Biochemist: This site, on a DUF2147 domain-containing protein from Bacteroidota, mixes exposed hydrophobic side chains with charged and polar ones. How does a helical minibinder cover the first kind while accommodating the rest?

The target: MKYFFFLMLGMLCLSASVNAQNSPLGVWKSIDDKTGEAKSHVEVYQKNGKLYGKIVKILTDKPDAKCDDCKGSKKGQPVMGMVIIEGLQESEGTWKSGTITDPQNGNVYGCSVWVESEKPNELKVRGKHWTGIFRTQTWFRVK

The starting binder: QELTPFQQRLARRFGRRLREAFRDRRRENPDNPLTKEEVARKVQRFARELRRELRAESDLSEAELEEALERIAFEVVEDIEDFLGLHV

Folding the sequences together gives this model.
Amino acid sequence: MKYFFFLMLGMLCLSASVNAQNSPLGVWKSIDDKTGEAKSHVEVYQKNGKLYGKIVKILTDKPDAKCDDCKGSKKGQPVMGMVIIEGLQESEGTWKSGTITDPQNGNVYGCSVWVESEKPNELKVRGKHWTGIFRTQTWFRVK
Amino acid sequence: QELTPFQQRLARRFGRRLREAFRDRRRENPDNPLTKEEVARKVQRFARELRRELRAESDLSEAELEEALERIAFEVVEDIEDFLGLHV
């Protein structure tokens, strides 16, 4: 009676693939909400238990753009290499309680991001205005 | 993903009504500045009315309605912030 051991092997393979599907970590292609055109690649990474996102490639015709309307230390800095997602904390499958900066206008929004298990190559990115009005975008996995 | 001409007109109408409401509020009570909390409450009320108007004047699915609502409302609140001078 050796049929029992083959069933156990199959279940182990399924467990490994579930962990890979829900991660916000990686490189994501951001999309212009109005035109549908790709804007940048954003590397999403974890540091000290919090989530960050840095522009690592600019896909528009302005690779030398600077954020003239950004606030504080970002003012006048190159968009290339800018950390635009900052300080998100994980809670129940969503990363939230941090900020996103739009480098085109310097505006800062409350930020949450998540990956739906059925769509592991899509990152949901929500910007929340201080009035509570929000806009959710979809970014697409590069790596 | 562009707003339709109708949705663009609705965004302009909604923005005008909200600007007028804040202008009237400031005029009626000039010694009591608007707070961010009051602005947020009025904006949320107008977003609920915008949802009603979108549903009444279009054949959008619920998903399409939520998409249009987010796009219109988000654009309008940034305009209102500029109009009120509350931008950082």
């Amino acid at each position: 009676m050796k049929y029992f051991f083959f069933l156990m092997l199959g279940m182990l393979c399924l467990s490994a693939s579930v962990n890979a599907q829900n991660s916000p970590l990686g490189v994501w292609k951001s999309i212009d909400d109005k035109t549908g055109e790709a804007k940048s690649h954003v590397e999403v990474y974890q540091k000290n238990g919090k989530l960050y996102g840095k522009i690592v490639k600019i896909l528009t015709d302005k690779p030398d753009a600077k954020c003239d309307d950004c606030k504080g230390s970002k003012k006048g800095q190159p968009v290339m290499g800018m950390v635009i997602i900052e300080g998100l904390q994980e809670s129940e499958g969503t990363w939230k309680s941090g900020t996103i900066t739009d480098p085109q206008n310097g505006n800062v929004y409350g930020c949450s991001v998540w990956v739906e298990s059925e769509k592991p190559n899509e990152l949901k990115v929500r910007g929340k205005h201080w009035t509570g009005i929000f806009r959710t975008q979809t970014w697409f996995r590069v790596k | 993903q562009e707003l339709t001409p109708f949705q663009q007109r609705l965004a302009r109408r909604f923005g005008r009504r909200l600007r007028e409401a804040f202008r009237d509020r400031r005029r009626e009570n000039p010694d009591n500045p608007l707070t961010k909390e009051e602005v947020a409450r009025k904006v949320q009320r107008f977003a609920r009315e915008l949802r009603r108007e979108l549903r009444a004047e279009s054949d959008l699915s619920e998903a399409e309605l939520e998409e249009a609502l987010e796009r219109i409302a988000f654009e309008v609140v940034e305009d209102i912030e500029d109009f009120l001078g509350l931008h950082v």

Structural biologist: The structures and binding outcomes here all come from computed models, not measurements. The binder's helix 2 meets the target loop bearing Trp130 and Thr131, while helix 3 crosses target strands carrying Tyr109, His129, Ile133, Phe134 and Arg135.

Biochemist: Would the binder substitutions E2R and E70N be worth keeping?

Structural biologist: No, predicted binding falls sharply. Glu70 in helix 3 forms a salt bridge with target Arg135 and a hydrogen bond to the Thr136 backbone. The shorter, neutral asparagine makes neither, and binder Glu67 also loses its bridge to Arg135. Loop residue 2 only grazes target Lys34 either way, so I suspect E70N.

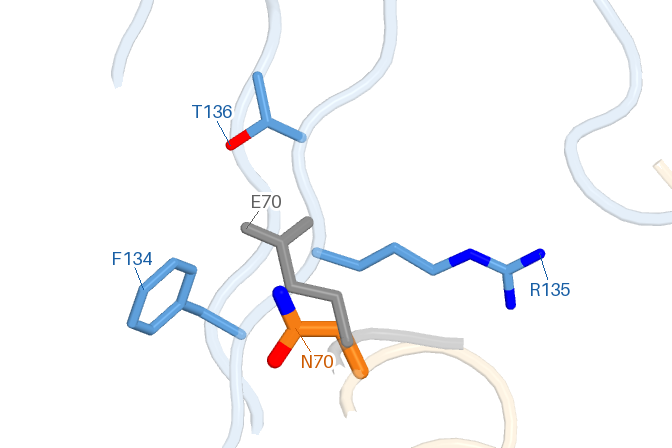
E70N beside target Phe134, Arg135 and Thr136, with the old side chain gray, the new orange and the target blue. Throughout, dashed lines are the polar contacts of just the one model drawn; only those that persist from model to model count as bonds in the text.

Biochemist: Could R71K with E78Y boost affinity?

Structural biologist: No, the models have it dropping. In helix 3, Lys71 still lies against target Arg135 but lacks arginine's hydrogen bond to the Asp33 backbone. Tyr78 keeps glutamate's bond to target Asn107 but loses Tyr109. Either loss could matter.

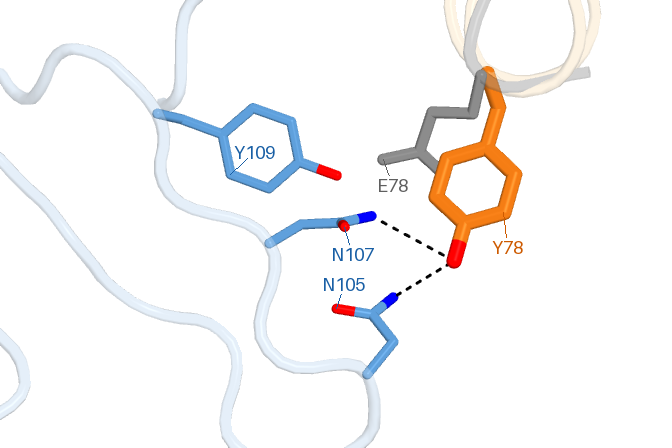
E78Y with target Asn105, Asn107 and Tyr109.

Biochemist: Before I order F74M with V88A, does that pair hurt binding?

Structural biologist: No, it is predicted to help, making this the best design so far. Met74 in helix 3 keeps phenylalanine's contacts with target Tyr109, Ile133, Phe134 and Arg135 and adds His129, perhaps because a flexible chain fits better than a ring. The binder's terminal Ala88 gains a backbone hydrogen bond to target Lys71, which valine only brushes, while Glu78 loses its bond to target Asn107. I can't divide the credit.

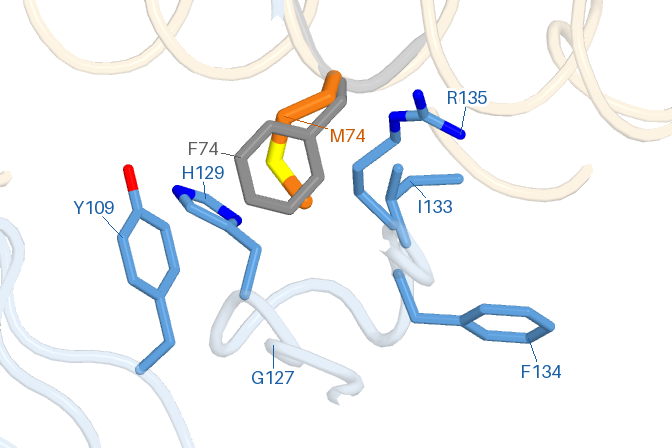
F74M among target Tyr109, His129, Ile133, Phe134 and Arg135.

Biochemist: Building on that, would you expect M74R and L86Y to help engagement?

Structural biologist: No, they should hinder it badly, and the modelled binder sits differently. Arg74 has no stable contact, and loop residue 86 leaves target Trp130 for Ile100, Asp102, Tyr109 and Gly127. A positive charge plausibly fits poorly in methionine's largely hydrophobic niche beside target Arg135.

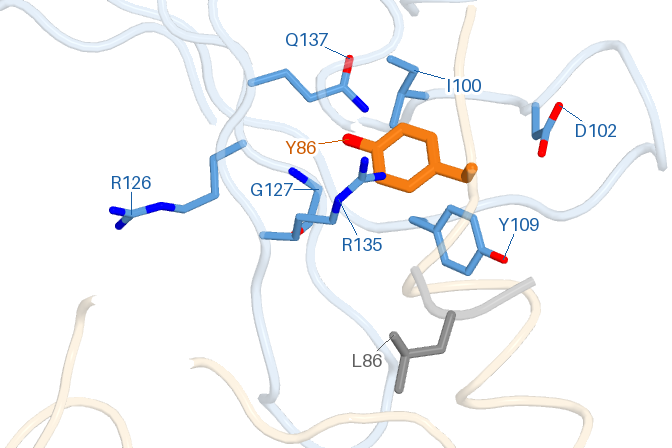
L86Y near target Ile100, Asp102, Tyr109 and Gly127, with the old binder laid onto the new pose.

Biochemist: Are V39I and A40K worth adopting?

Structural biologist: Not especially; computed binding barely changes, so they aren't kept. These helix 2 positions still rest on target Trp130 and Thr131 respectively, suggesting room for both larger residues, although binder Glu81 no longer packs against Trp130.

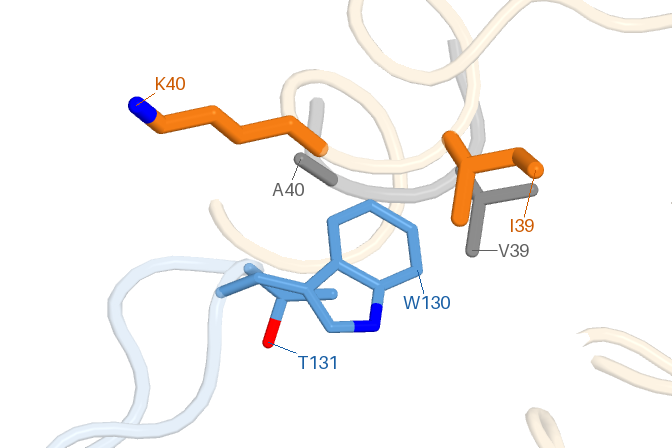
V39I and A40K with target Trp130 and Thr131.

Biochemist: Could R71E and E78D strengthen binding?

Structural biologist: No, a large loss is predicted. Binder Arg71 forms a salt bridge with target Asp33 in the best design so far; glutamate hardly reaches it, and binder Glu67 and Glu70 both lose their bridges to target Arg135. Asp78 retains the contacts with target Tyr109, so charge reversal in an already acidic patch seems the likelier cause.

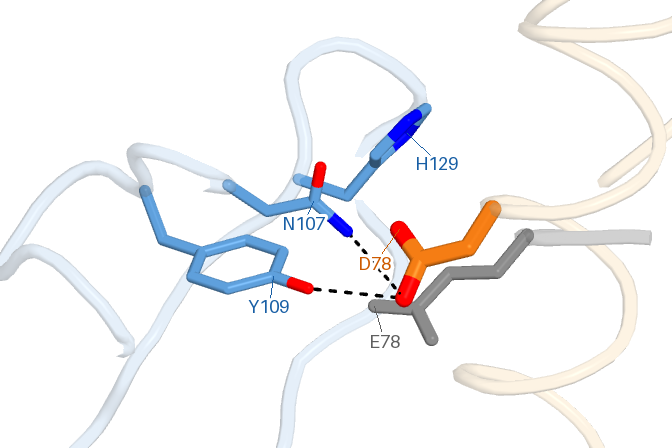
E78D with target Asn107, Tyr109 and His129.

Biochemist: Before A40N and A47S go on the order sheet, do they hurt?

Structural biologist: Yes, modelled binding suffers. In helix 2, residue 40 still contacts target Thr131 and residue 47 still skims Ile133. The contacts don't explain the decline, though both new residues generally favor a helix less than alanine does.

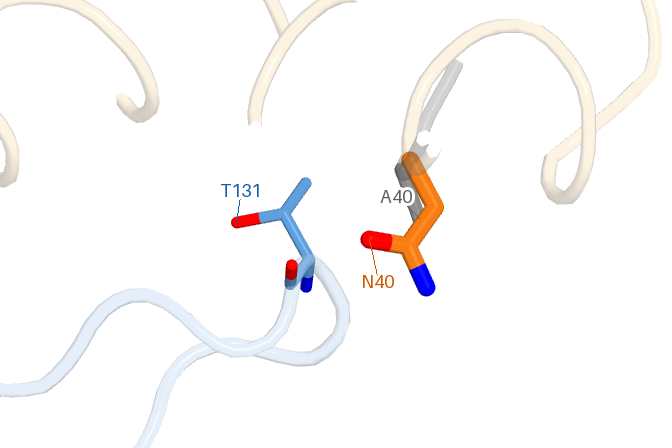
A40N beside target Thr131.

Biochemist: Should K36W with R71Y help the binder engage?

Structural biologist: No, predicted engagement is far poorer, with no reliable placement of the binder. The pair replaces Lys36, which lies on target Trp130, and Arg71, the partner of target Asp33. I can't say what the new rings touch.

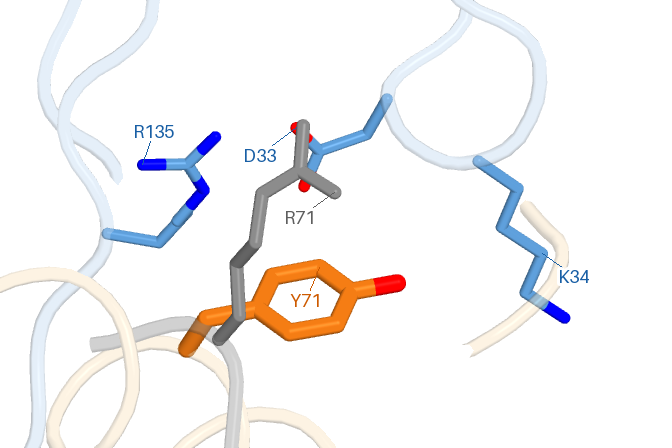
R71Y laid onto the earlier pose, near target Asp33, Lys34 and Arg135.

Biochemist: If V43Q and E70L were adopted, would you keep them?

Structural biologist: No, computed binding declines steeply and the pose is uncertain. Binder Val43 offers a hydrophobic surface to target Thr131 and Ile133, which polar glutamine may suit less well. Leucine cannot reproduce Glu70's bonds to target Arg135 and Thr136. Either could be responsible.

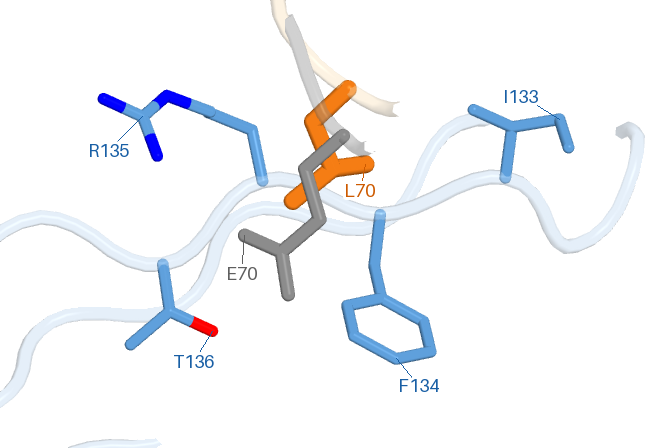
E70L superimposed on the earlier pose, with target Ile133, Phe134, Arg135 and Thr136.

Biochemist: Might Q1N with E70F raise affinity?

Structural biologist: No, it is expected to fall. Phe70 lies against target Ile133, Phe134 and Arg135, but gives up glutamate's salt bridge and hydrogen bond. The binder's first residue goes from grazing target Lys34 to hydrogen bonding with it. Apparently these gains don't replace the carboxylate.

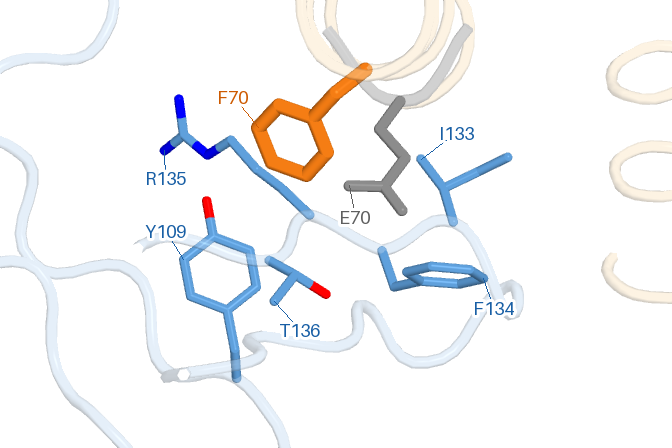
E70F with target Ile133, Phe134, Arg135 and Thr136.

Biochemist: If I order V77A with E78L, does binding suffer?

Structural biologist: No, predicted binding improves, and this mutant becomes the best design so far. In helix 3, Ala77 keeps target Ile133 but gives up valine's contact with His129, against which binder Glu81 now packs. Leu78 only brushes target Tyr109, losing glutamate's hydrogen bond. A smaller residue 77 may let the helix settle, but the contacts don't clearly explain the gain.

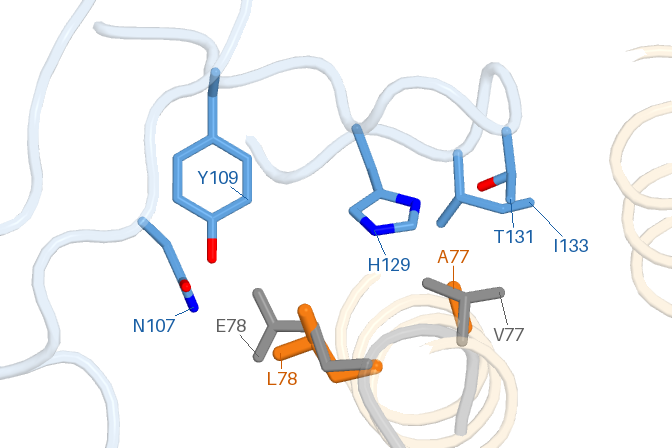
V77A and E78L with target Tyr109, His129 and Ile133.

Biochemist: From there, would you expect D59G and H87P to help?

Structural biologist: No, modelled engagement seems unaffected, and neither is carried forward. Both sit in binder loops with no lasting target contact before or after.

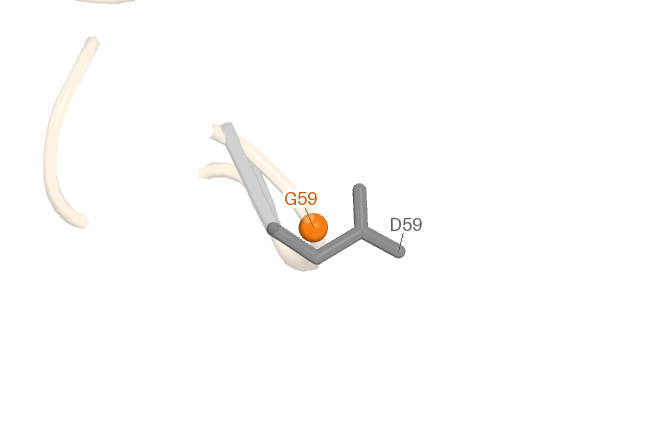
D59G, with no target residue close enough to draw.

Biochemist: Would R26M and K36R earn a place?

Structural biologist: Not especially; predicted binding stays level, so they are left out. Residue 26 in helix 1 makes no stable target contact either way. Arg36 leans on target Trp130 as lysine does, so either long, positive side chain seems to serve.

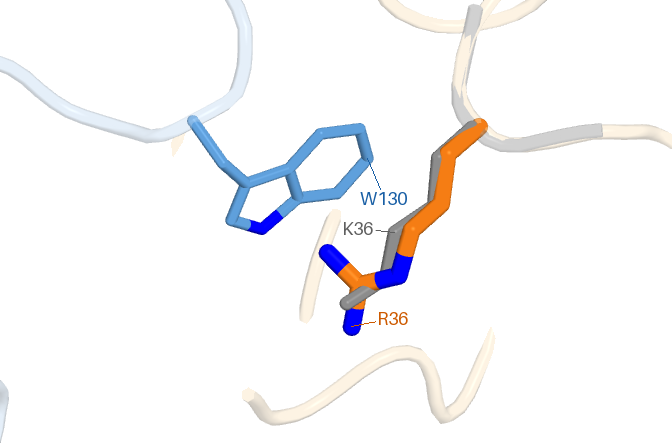
K36R beside target Trp130.

Biochemist: Could E70L with E81Y tighten binding?

Structural biologist: No, it is predicted to be much weaker, with no dependable pose. Besides removing Glu70, this mutant removes Glu81 in helix 3, which hydrogen bonds to target His129 and Trp130. Losing polar anchors at both ends of the helix's contact face is a plausible reason.

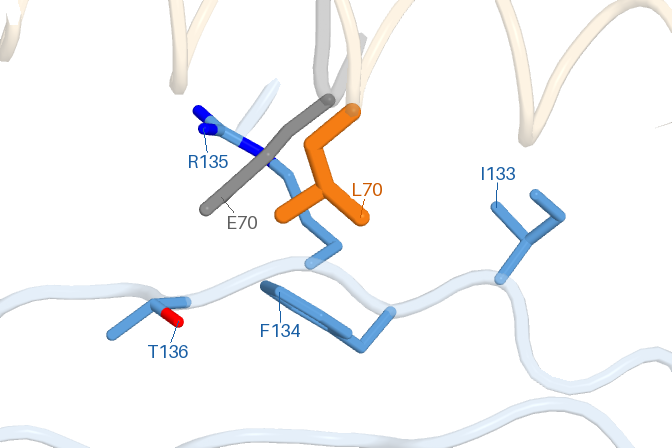
E70L placed on the earlier pose, near target Phe134, Arg135 and Thr136.

Biochemist: Before I order A40F with A77G, is there a cost?

Structural biologist: Yes, a large one in the models. Phe40 keeps target Thr131 and adds Gly132, but Gly77 loses alanine's packing against target Ile133. Glycine may also loosen helix 3, or the ring may crowd the target loop.

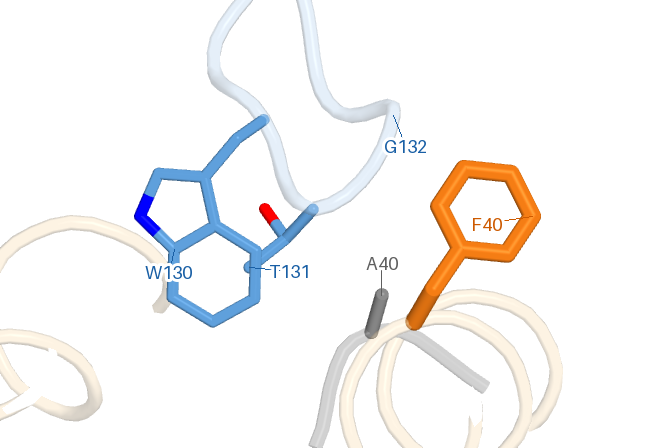
A40F with target Trp130, Thr131 and Gly132.

Biochemist: Do you expect L78W and E81I to aid engagement?

Structural biologist: No, I expect them to hinder it greatly. Trp78 packs against target Asn107, Tyr109 and His129, which leucine only skims, and hydrogen bonds to Tyr109. Ile81 still touches target His129 and Trp130 but cannot make glutamate's hydrogen bonds, a loss that may outweigh the added contact.

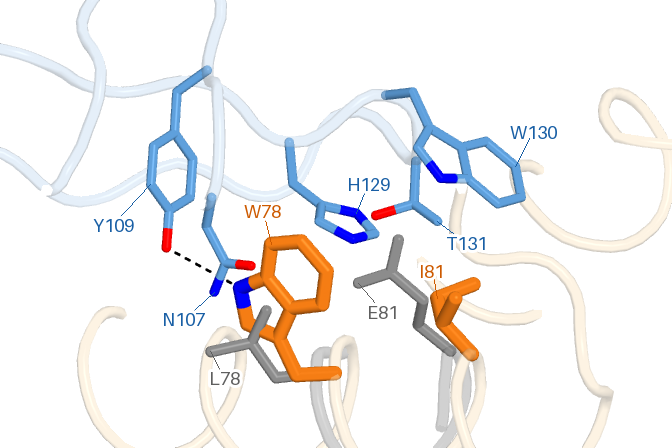
E81I and L78W with target Asn107, Tyr109, His129 and Trp130.

Biochemist: Would V39F with A73Y be worth keeping?

Structural biologist: No, computed binding drops heavily and no trustworthy pose emerges. Binder Val39 and Ala73 sit against target Trp130 and Ile133 respectively, and large rings there may hold the helices off the surface.

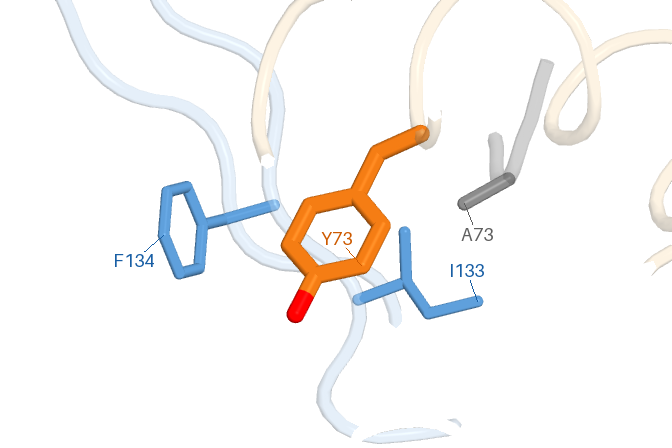
A73Y laid onto the earlier pose, beside target Ile133 and Phe134.

Biochemist: Which design comes out best overall?

Structural biologist: The one carrying F74M, V77A, E78L and V88A. Its interface is confidently modelled, and it is predicted to bind better than the start.

Its sequence: QELTPFQQRLARRFGRRLREAFRDRRRENPDNPLTKEEVARKVQRFARELRRELRAESDLSEAELEEALERIAMEVALDIEDFLGLHA

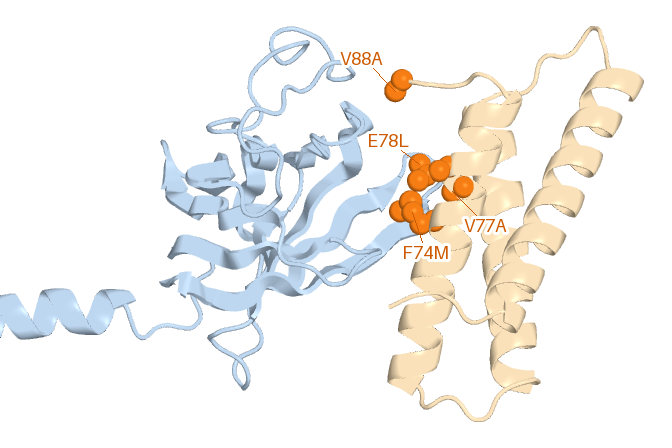
The final complex, target pale blue and binder pale orange, with side chains that differ from the start as orange spheres.

Biochemist: So what does this target want from a binder?

Structural biologist: The substitutions come in pairs, so individual preferences are inferences, but the predictions favor a compact hydrophobic center between two glutamates. Binder Glu70 holds target Arg135 and the Thr136 backbone, while Glu81 bonds to target His129 and Trp130. Between them, flexible Met74 and small Ala73 and Ala77 cover target Ile133, and position 78 needs no hydrogen bond. On helix 2, the favored arrangement has lysine or arginine at 36 and modest aliphatic residues at 39 and 43, facing target Trp130, Thr131 and Ile133.

The predictions argue against replacing either anchoring glutamate, an acid at 71, arginine at 74, glycine at 77, and aromatic rings at 39, 40 or 73.